Mutating a Two-Helix Minibinder Against a DoxX Family Protein

The starting design was a 70-residue minibinder whose two helices lay against a helical surface of its target, a DoxX family protein from Veronia. Nothing was measured in a laboratory: every structure and outcome came from computational prediction.

Target sequence: MIDRINVLITLPRTIIVYWAGFWLLNGLDKFLNRTQIGVFTWHGKDRKEQFGNYFANCNFPEHWITPLLHGIGIWEIFISIPLWLAAWFHNKNEFTFTKWYSFGMTMGAITFVLFSMGDVILGDRAELLEHGTYLILVCVSYQYLKVKDWA

Starting binder sequence: DPSVRFVLSFAAAILAAADDDIARLEEDLEDSDDDDDADDIEKELSDLRRQKRTFLKAIELLKNFAKAQQ

Structure prediction before any mutation:
Amino acid sequence: MIDRINVLITLPRTIIVYWAGFWLLNGLDKFLNRTQIGVFTWHGKDRKEQFGNYFANCNFPEHWITPLLHGIGIWEIFISIPLWLAAWFHNKNEFTFTKWYSFGMTMGAITFVLFSMGDVILGDRAELLEHGTYLILVCVSYQYLKVKDWA
Amino acid sequence: DPSVRFVLSFAAAILAAADDDIARLEEDLEDSDDDDDADDIEKELSDLRRQKRTFLKAIELLKNFAKAQQ
Repeated sequence: MIDRINVLITLPRTIIVYWAGFWLLNGLDKFLNRTQIGVFTWHGKDRKEQFGNYFANCNFPEHWITPLLHGIGIWEIFISIPLWLAAWFHNKNEFTFTKWYSFGMTMGAITFVLFSMGDVILGDRAELLEHGTYLILVCVSYQYLKVKDWA
Repeated sequence: DPSVRFVLSFAAAILAAADDDIARLEEDLEDSDDDDDADDIEKELSDLRRQKRTFLKAIELLKNFAKAQQ
């Protein structure tokens, strides 16, 4: 009984859930920021001003800001799905866990690389450093779990 | 490890871009004649330097993990 509890709440699974939640909540935030849900307000980060400045500096049409942010949000929610699956299968099925974890963390790393390239183009060095930090933390998290190559 | 080497190389490129901006802002601060402009530049420099410190700590963490795993 105690061993089953330890399988459910472990440091490795907590790290996986952290990244799954990171992508899910950041994705949802693109839709829910500054929205009141009853007595609760999802404050979040309103990126419309930030992207308004980016698009103005690059002469991009402003009507694409909202579709772009929503597209990023959907992508982030999509990335969270393999990580939730990895959290579920951790210590239950090593092959299934490894596939979902490797896929989800790789997609996350690619996403941070793409965000970093965008930060360079848009000239936001603070965001560039932040996304770079997250890329490194993804790499460290992946190595901590010692996921074996599937090939 | 090729994956760690790639990430560290990409991180070096990020660091170079951030350092170039810091140098540019430091030059702009030196050339500034307006106290309000100087305050804005100093705030931006402070934020950027703080983010850089955090980034450097993350790099060191990755290097230590890679070394411990061989």

Binder helix 1 set Val7 against target Cys139, Phe10 against target Val113, Ser116 and Leu135, and Ile14 against target Leu128 and Leu129. Helix 2 ran from Leu48, beside target Arg125, to Phe65, beside target Tyr144. Each mutant was made from the incumbent, the best design up to that point, and compared with it. All mutations were in the binder.

1. Changing alanine 58 to glycine in helix 2 was predicted to weaken binding. Ala58 had rested on target Ile136, which glycine only grazed, and binder Leu62 also lost its contact with Ile136. The missing methyl group and glycine's poor helix propensity may both have contributed. The starting design remained the incumbent.

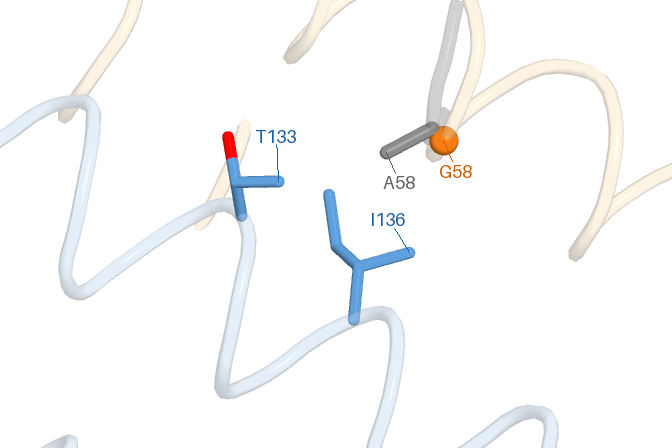
Alanine 58 to glycine near target Thr133 and Ile136, with the old side chain in gray, the new in orange and target residues in blue. In every panel, a dashed line is a polar contact in that particular model; the text goes by what most predictions agree on, which may be fewer bonds.

2. A mutant combining isoleucine 14 to valine in helix 1 with phenylalanine 55 to leucine in helix 2 was a poorer predicted binder and was dropped. Val14 still met target Leu128 and Leu129. However, where Phe55 had spanned target Leu129, Gly132, Thr133 and Ile136, leucine kept only Thr133. Losing the flat ring was the likelier cause, although neither mutation was tested alone.

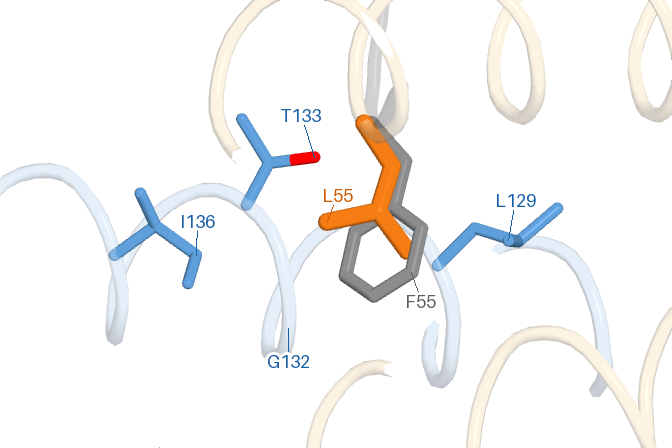
Phenylalanine 55 to leucine, with target Leu129, Gly132, Thr133 and Ile136.

3. Valine 4 to phenylalanine in helix 1, together with leucine 61 to isoleucine in helix 2, was predicted to diminish binding. Val4 had brushed target Cys139 and Gln143, whereas phenylalanine found no lasting partner. Ile61 preserved the contact with target Val140. Elsewhere, binder Asp1 lost its hydrogen bond to target Gln143 and binder Phe55 lost target Ile136, suggesting a small shift in fit. The pair was discarded.

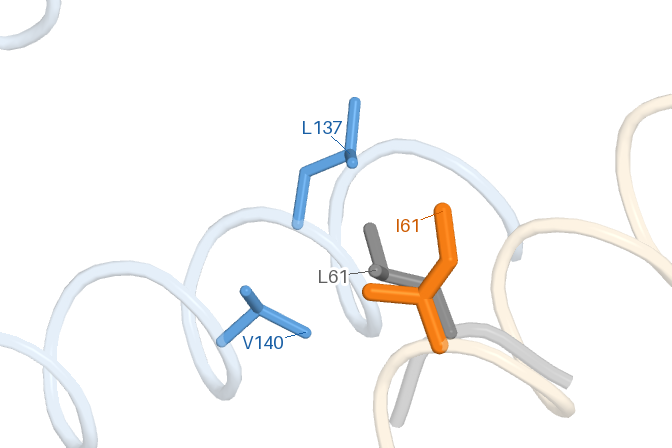
Leucine 61 to isoleucine, with target Leu137 and Val140.

4. Leucine 62 to tyrosine and phenylalanine 65 to tryptophan, both in helix 2, were together predicted to be severely damaging. Leu62 had nestled among target Ile136, Cys139 and Val140, and Phe65 against target Val140 and Tyr144. The mutant could not be placed reliably and was rejected. Enlarging neighboring interface residues at once may have overfilled the space.

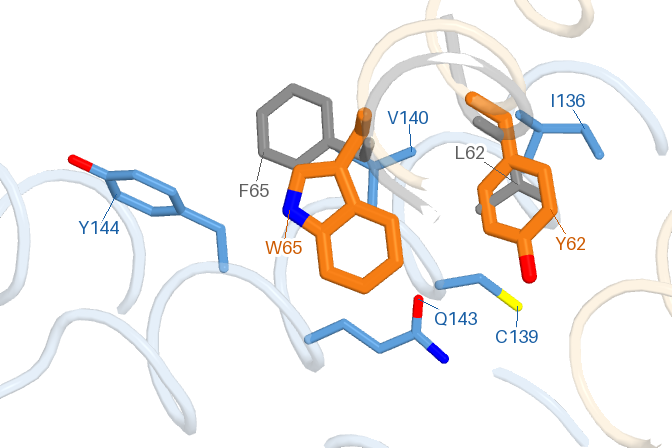
Leucine 62 to tyrosine and phenylalanine 65 to tryptophan, with target Ile136, Cys139, Val140, Gln143 and Tyr144.

5. With isoleucine 14 changed to glutamine, the design was expected to be a weaker binder. Ile14 had lain against target Leu128 and Leu129, and without it the binder's position became uncertain. A polar amide probably suited this hydrophobic patch poorly, since leucine side chains offer no hydrogen bonds. Isoleucine was retained.

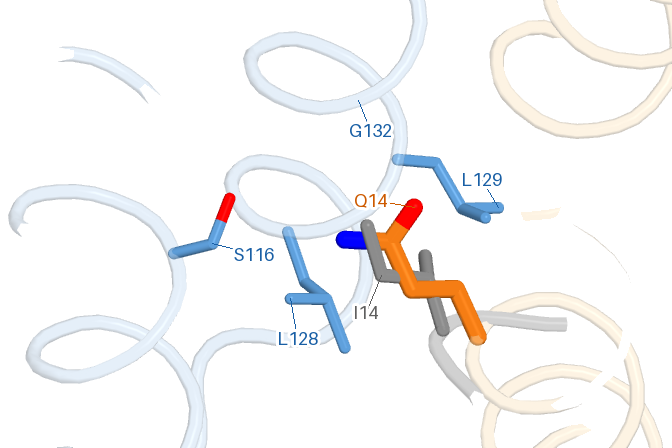
Isoleucine 14 to glutamine, with target Ser116, Leu128, Leu129 and Gly132.

6. Aspartate 1 to asparagine, in the N-terminal loop, was predicted to be tolerated, with little change either way. The hydrogen bond to target Gln143 faded to a glancing contact. That bond therefore seemed to contribute little, as is common at a flexible chain end. The incumbent stood.

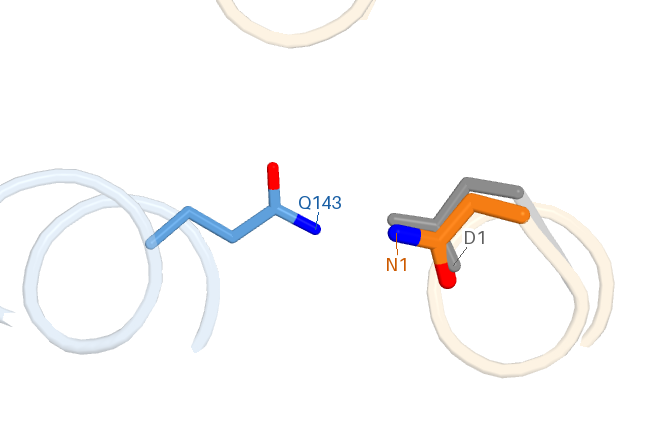
Aspartate 1 to asparagine, with target Gln143.

7. The mutant carrying leucine 48 to tryptophan and glutamine 69 to glutamate, both in helix 2, was expected to be a far weaker binder. Leu48 had fitted against target Arg125, Ala126 and Leu129, while Gln69 had only skimmed target Gln143. No dependable arrangement emerged, and the mutant was set aside. Crowding by tryptophan was plausible, but the new charge could not be excluded.

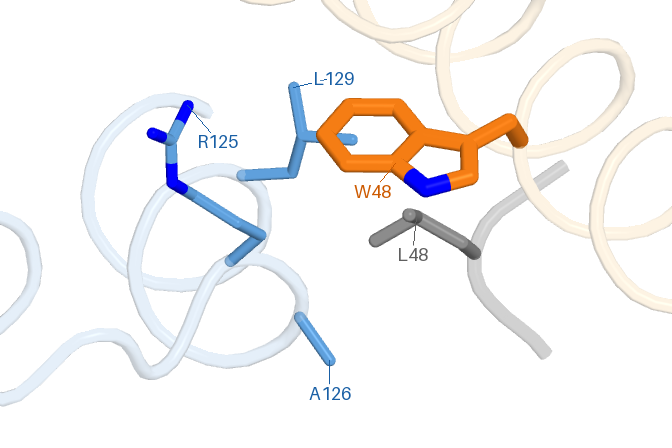
Leucine 48 to tryptophan, with target Arg125, Ala126 and Leu129.

8. Alanine 18 to aspartate in helix 1 was predicted to be damaging and was not kept. Alanine had touched target Leu129, and aspartate reached target Arg125 as well, though without forming a salt bridge. The extra contact probably failed to repay the cost of holding a charge against leucine.

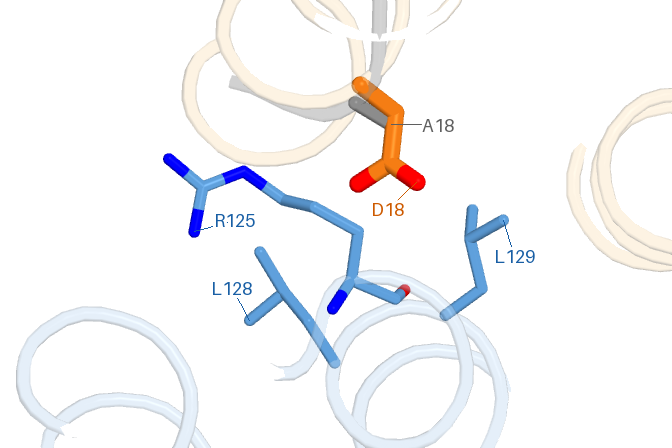
Alanine 18 to aspartate, with target Arg125, Leu128 and Leu129.

9. Pairing alanine 18 to threonine with isoleucine 59 to threonine was predicted to weaken binding sharply. The original residues had met target Leu129 from helix 1 and target Ile136 from helix 2, respectively, and the mutant had no trustworthy placement. Each mutation brought a hydroxyl group to a hydrophobic contact, so either could have been responsible. Neither was carried forward.

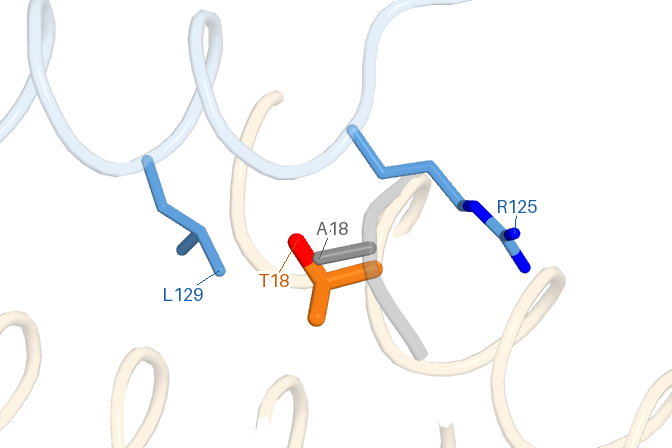
Alanine 18 to threonine, with target Arg125 and Leu129.

10. Changing alanine 17 to methionine in helix 1 was predicted to boost binding greatly. Alanine had contacted only target Arg125, with which it also made a backbone hydrogen bond. Methionine gave up that bond but stayed against Arg125 and extended to target Val120 and Leu128. Its long, flexible, nonpolar side chain apparently covered surface that alanine could not reach. This mutant became the incumbent.

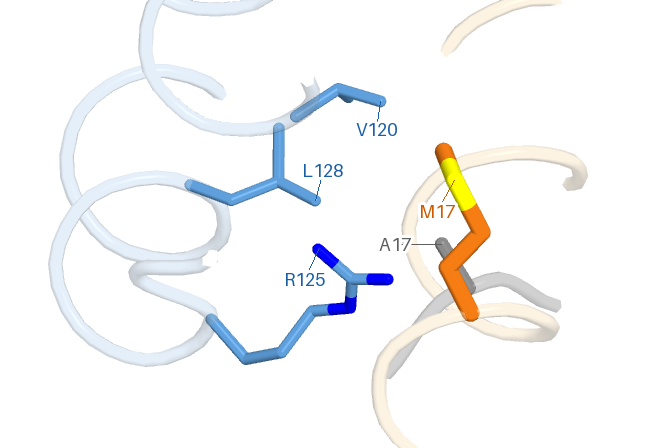
Alanine 17 to methionine, with target Val120, Arg125 and Leu128.

11. On the Met17 background, leucine 48 to phenylalanine gave a poorer predicted binder. The ring kept target Arg125 but exchanged Ala126 for Leu129, and binder Gln51 gained a hydrogen bond to the backbone of target Ala126. In helix 1, however, Phe6 lost target Val113 and Ile14 lost target Leu129. The bulk seemed to disturb the other helix, consistent with the earlier tryptophan mutant, and leucine stayed.

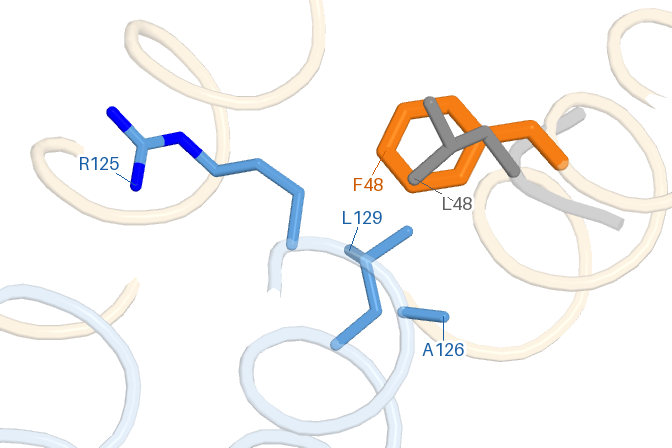
Leucine 48 to phenylalanine, with target Arg125, Ala126 and Leu129.

12. Isoleucine 14 to alanine left predicted binding about the same. Alanine held target Leu128 but released Leu129. Binder Phe6 and Phe10 lost target Val113 and binder Val7 lost target Ile136, while binder Gln51 and Ala58 gained target Glu130 and Thr133, respectively. These shifts may have balanced out. With Met17 present, at least, bulk at position 14 seemed dispensable, although the incumbent kept isoleucine.

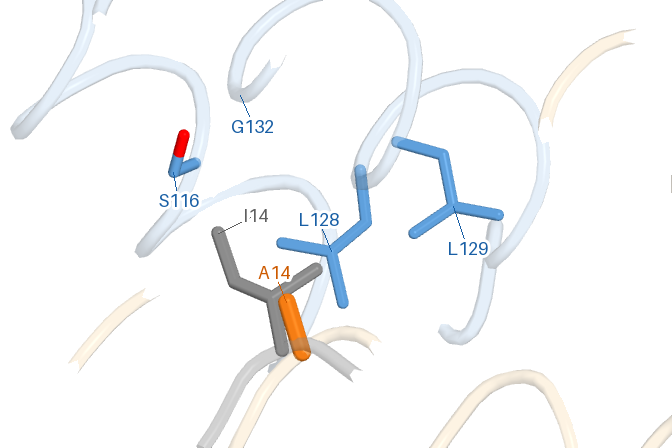
Isoleucine 14 to alanine, with target Ser116, Leu128, Leu129 and Gly132.

13. Phenylalanine 10 to threonine in helix 1 was predicted to diminish binding. The ring had covered target Val113, Ser116 and Leu135, whereas threonine made no persistent contact. It was presumably too short to reach this largely nonpolar patch, and the mutation was rejected.

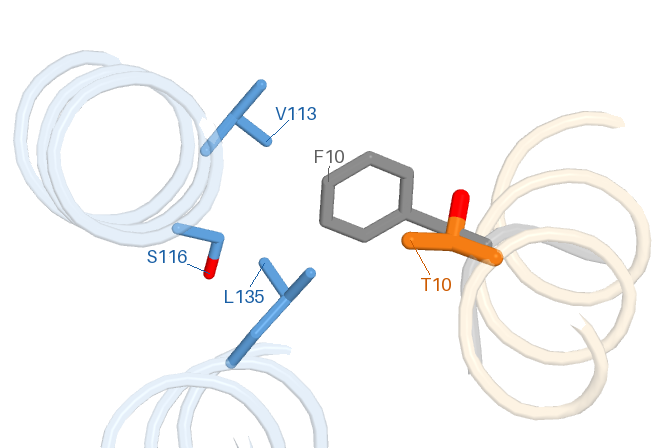
Phenylalanine 10 to threonine, with target Val113, Ser116 and Leu135.

14. Aspartate 21 to glutamate in helix 1, combined with phenylalanine 55 to histidine in helix 2, was predicted to be advantageous. Glu21 lay against target Arg125 as aspartate had. His55 kept target Leu129 and Gly132 and added hydrogen bonds to the target's Leu129 backbone and Thr133. It lost target Ile136, which binder Ala11 now contacted. A flat ring able to hydrogen bond plausibly suited this partly polar spot, although the mutations' contributions were not separated. Both joined Met17 in the new incumbent.

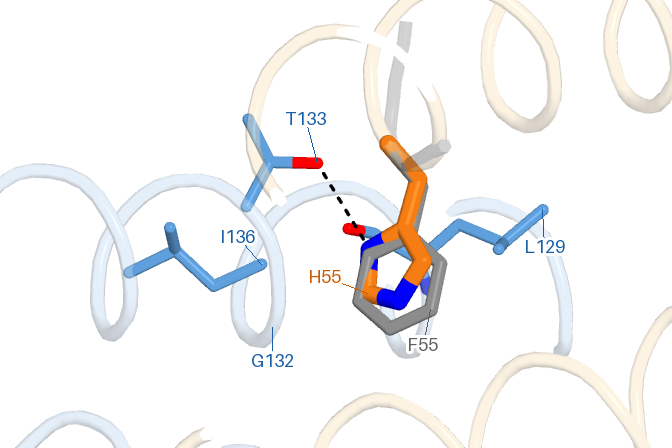
Phenylalanine 55 to histidine, with target Leu129, Gly132, Thr133 and Ile136.

15. Glutamine 51 to tryptophan with alanine 58 to phenylalanine, both in helix 2, produced a much poorer predicted binder. Gln51 had leaned on target Leu129 and Ala58 on target Ile136, but the mutant could not be positioned with confidence. One or both rings may have been too large for the gap, and the pair was abandoned.

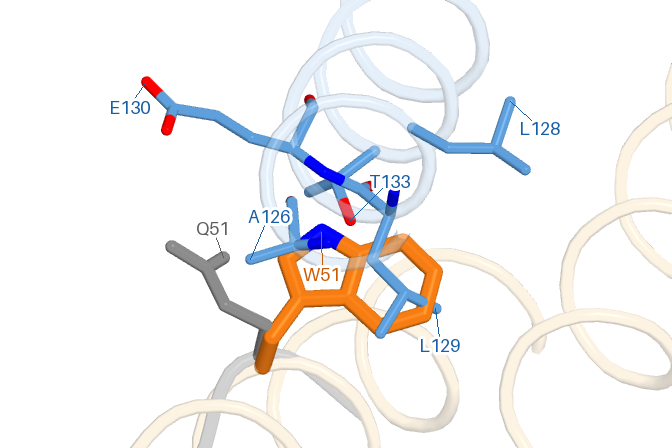
Glutamine 51 to tryptophan, laid onto the earlier design's pose, with target Ala126, Leu128, Leu129, Glu130 and Thr133.

16. Alanine 66 to valine in helix 2 was predicted to be neutral. Neither residue engaged the target consistently. Binder Asp1 gained a salt bridge with target Lys146, and binder Gln69 a hydrogen bond to the backbone of target Gln143, but these peripheral additions brought no clear benefit. The incumbent was unchanged.

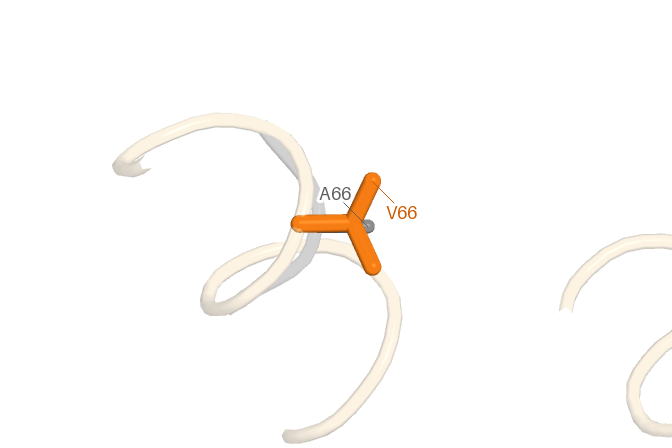
Alanine 66 to valine, with no target residue close enough to be drawn.

The best design overall was mutant 14, carrying Met17, Glu21 and His55. Its interface was modelled with confidence, and it was expected to be a far stronger binder than the starting design.

Final binder sequence: DPSVRFVLSFAAAILAMADDEIARLEEDLEDSDDDDDADDIEKELSDLRRQKRTHLKAIELLKNFAKAQQ

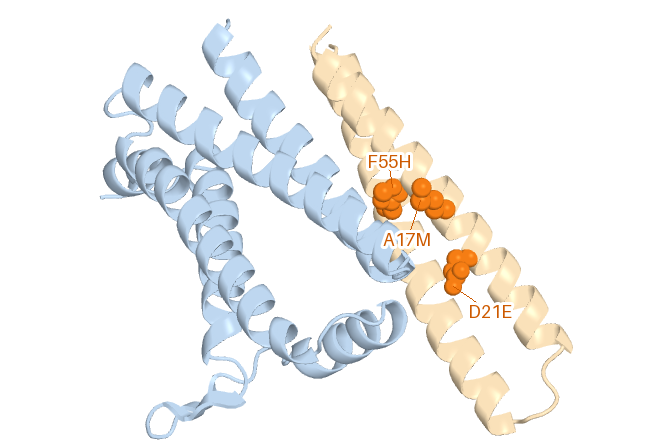
The whole final complex, with the target in pale blue, the binder in pale orange and side chains that differ from the start as orange spheres.

For this target, the predictions favored a closely fitted, mostly hydrophobic binder face. On helix 1, they favored a large nonpolar residue at position 10, over target Val113, Ser116 and Leu135, and above all methionine at 17, reaching target Val120, Arg125 and Leu128. Position 14 accepted isoleucine or, alongside Met17, alanine, and position 18 did best as alanine. On helix 2, they favored leucine at 48, alanine at 58 and, paired with Glu21, histidine at 55 to hydrogen bond with target Leu129 and Thr133. Leu61, Leu62 and Phe65 supplied the cover around target Val140. The predictions disfavored polar side chains at 14 and 18, truncation at 10, glycine at 58 and an aromatic ring at 48. Larger rings at 51 and 58, or at 62 and 65, also fared badly, though they were tested only in pairs.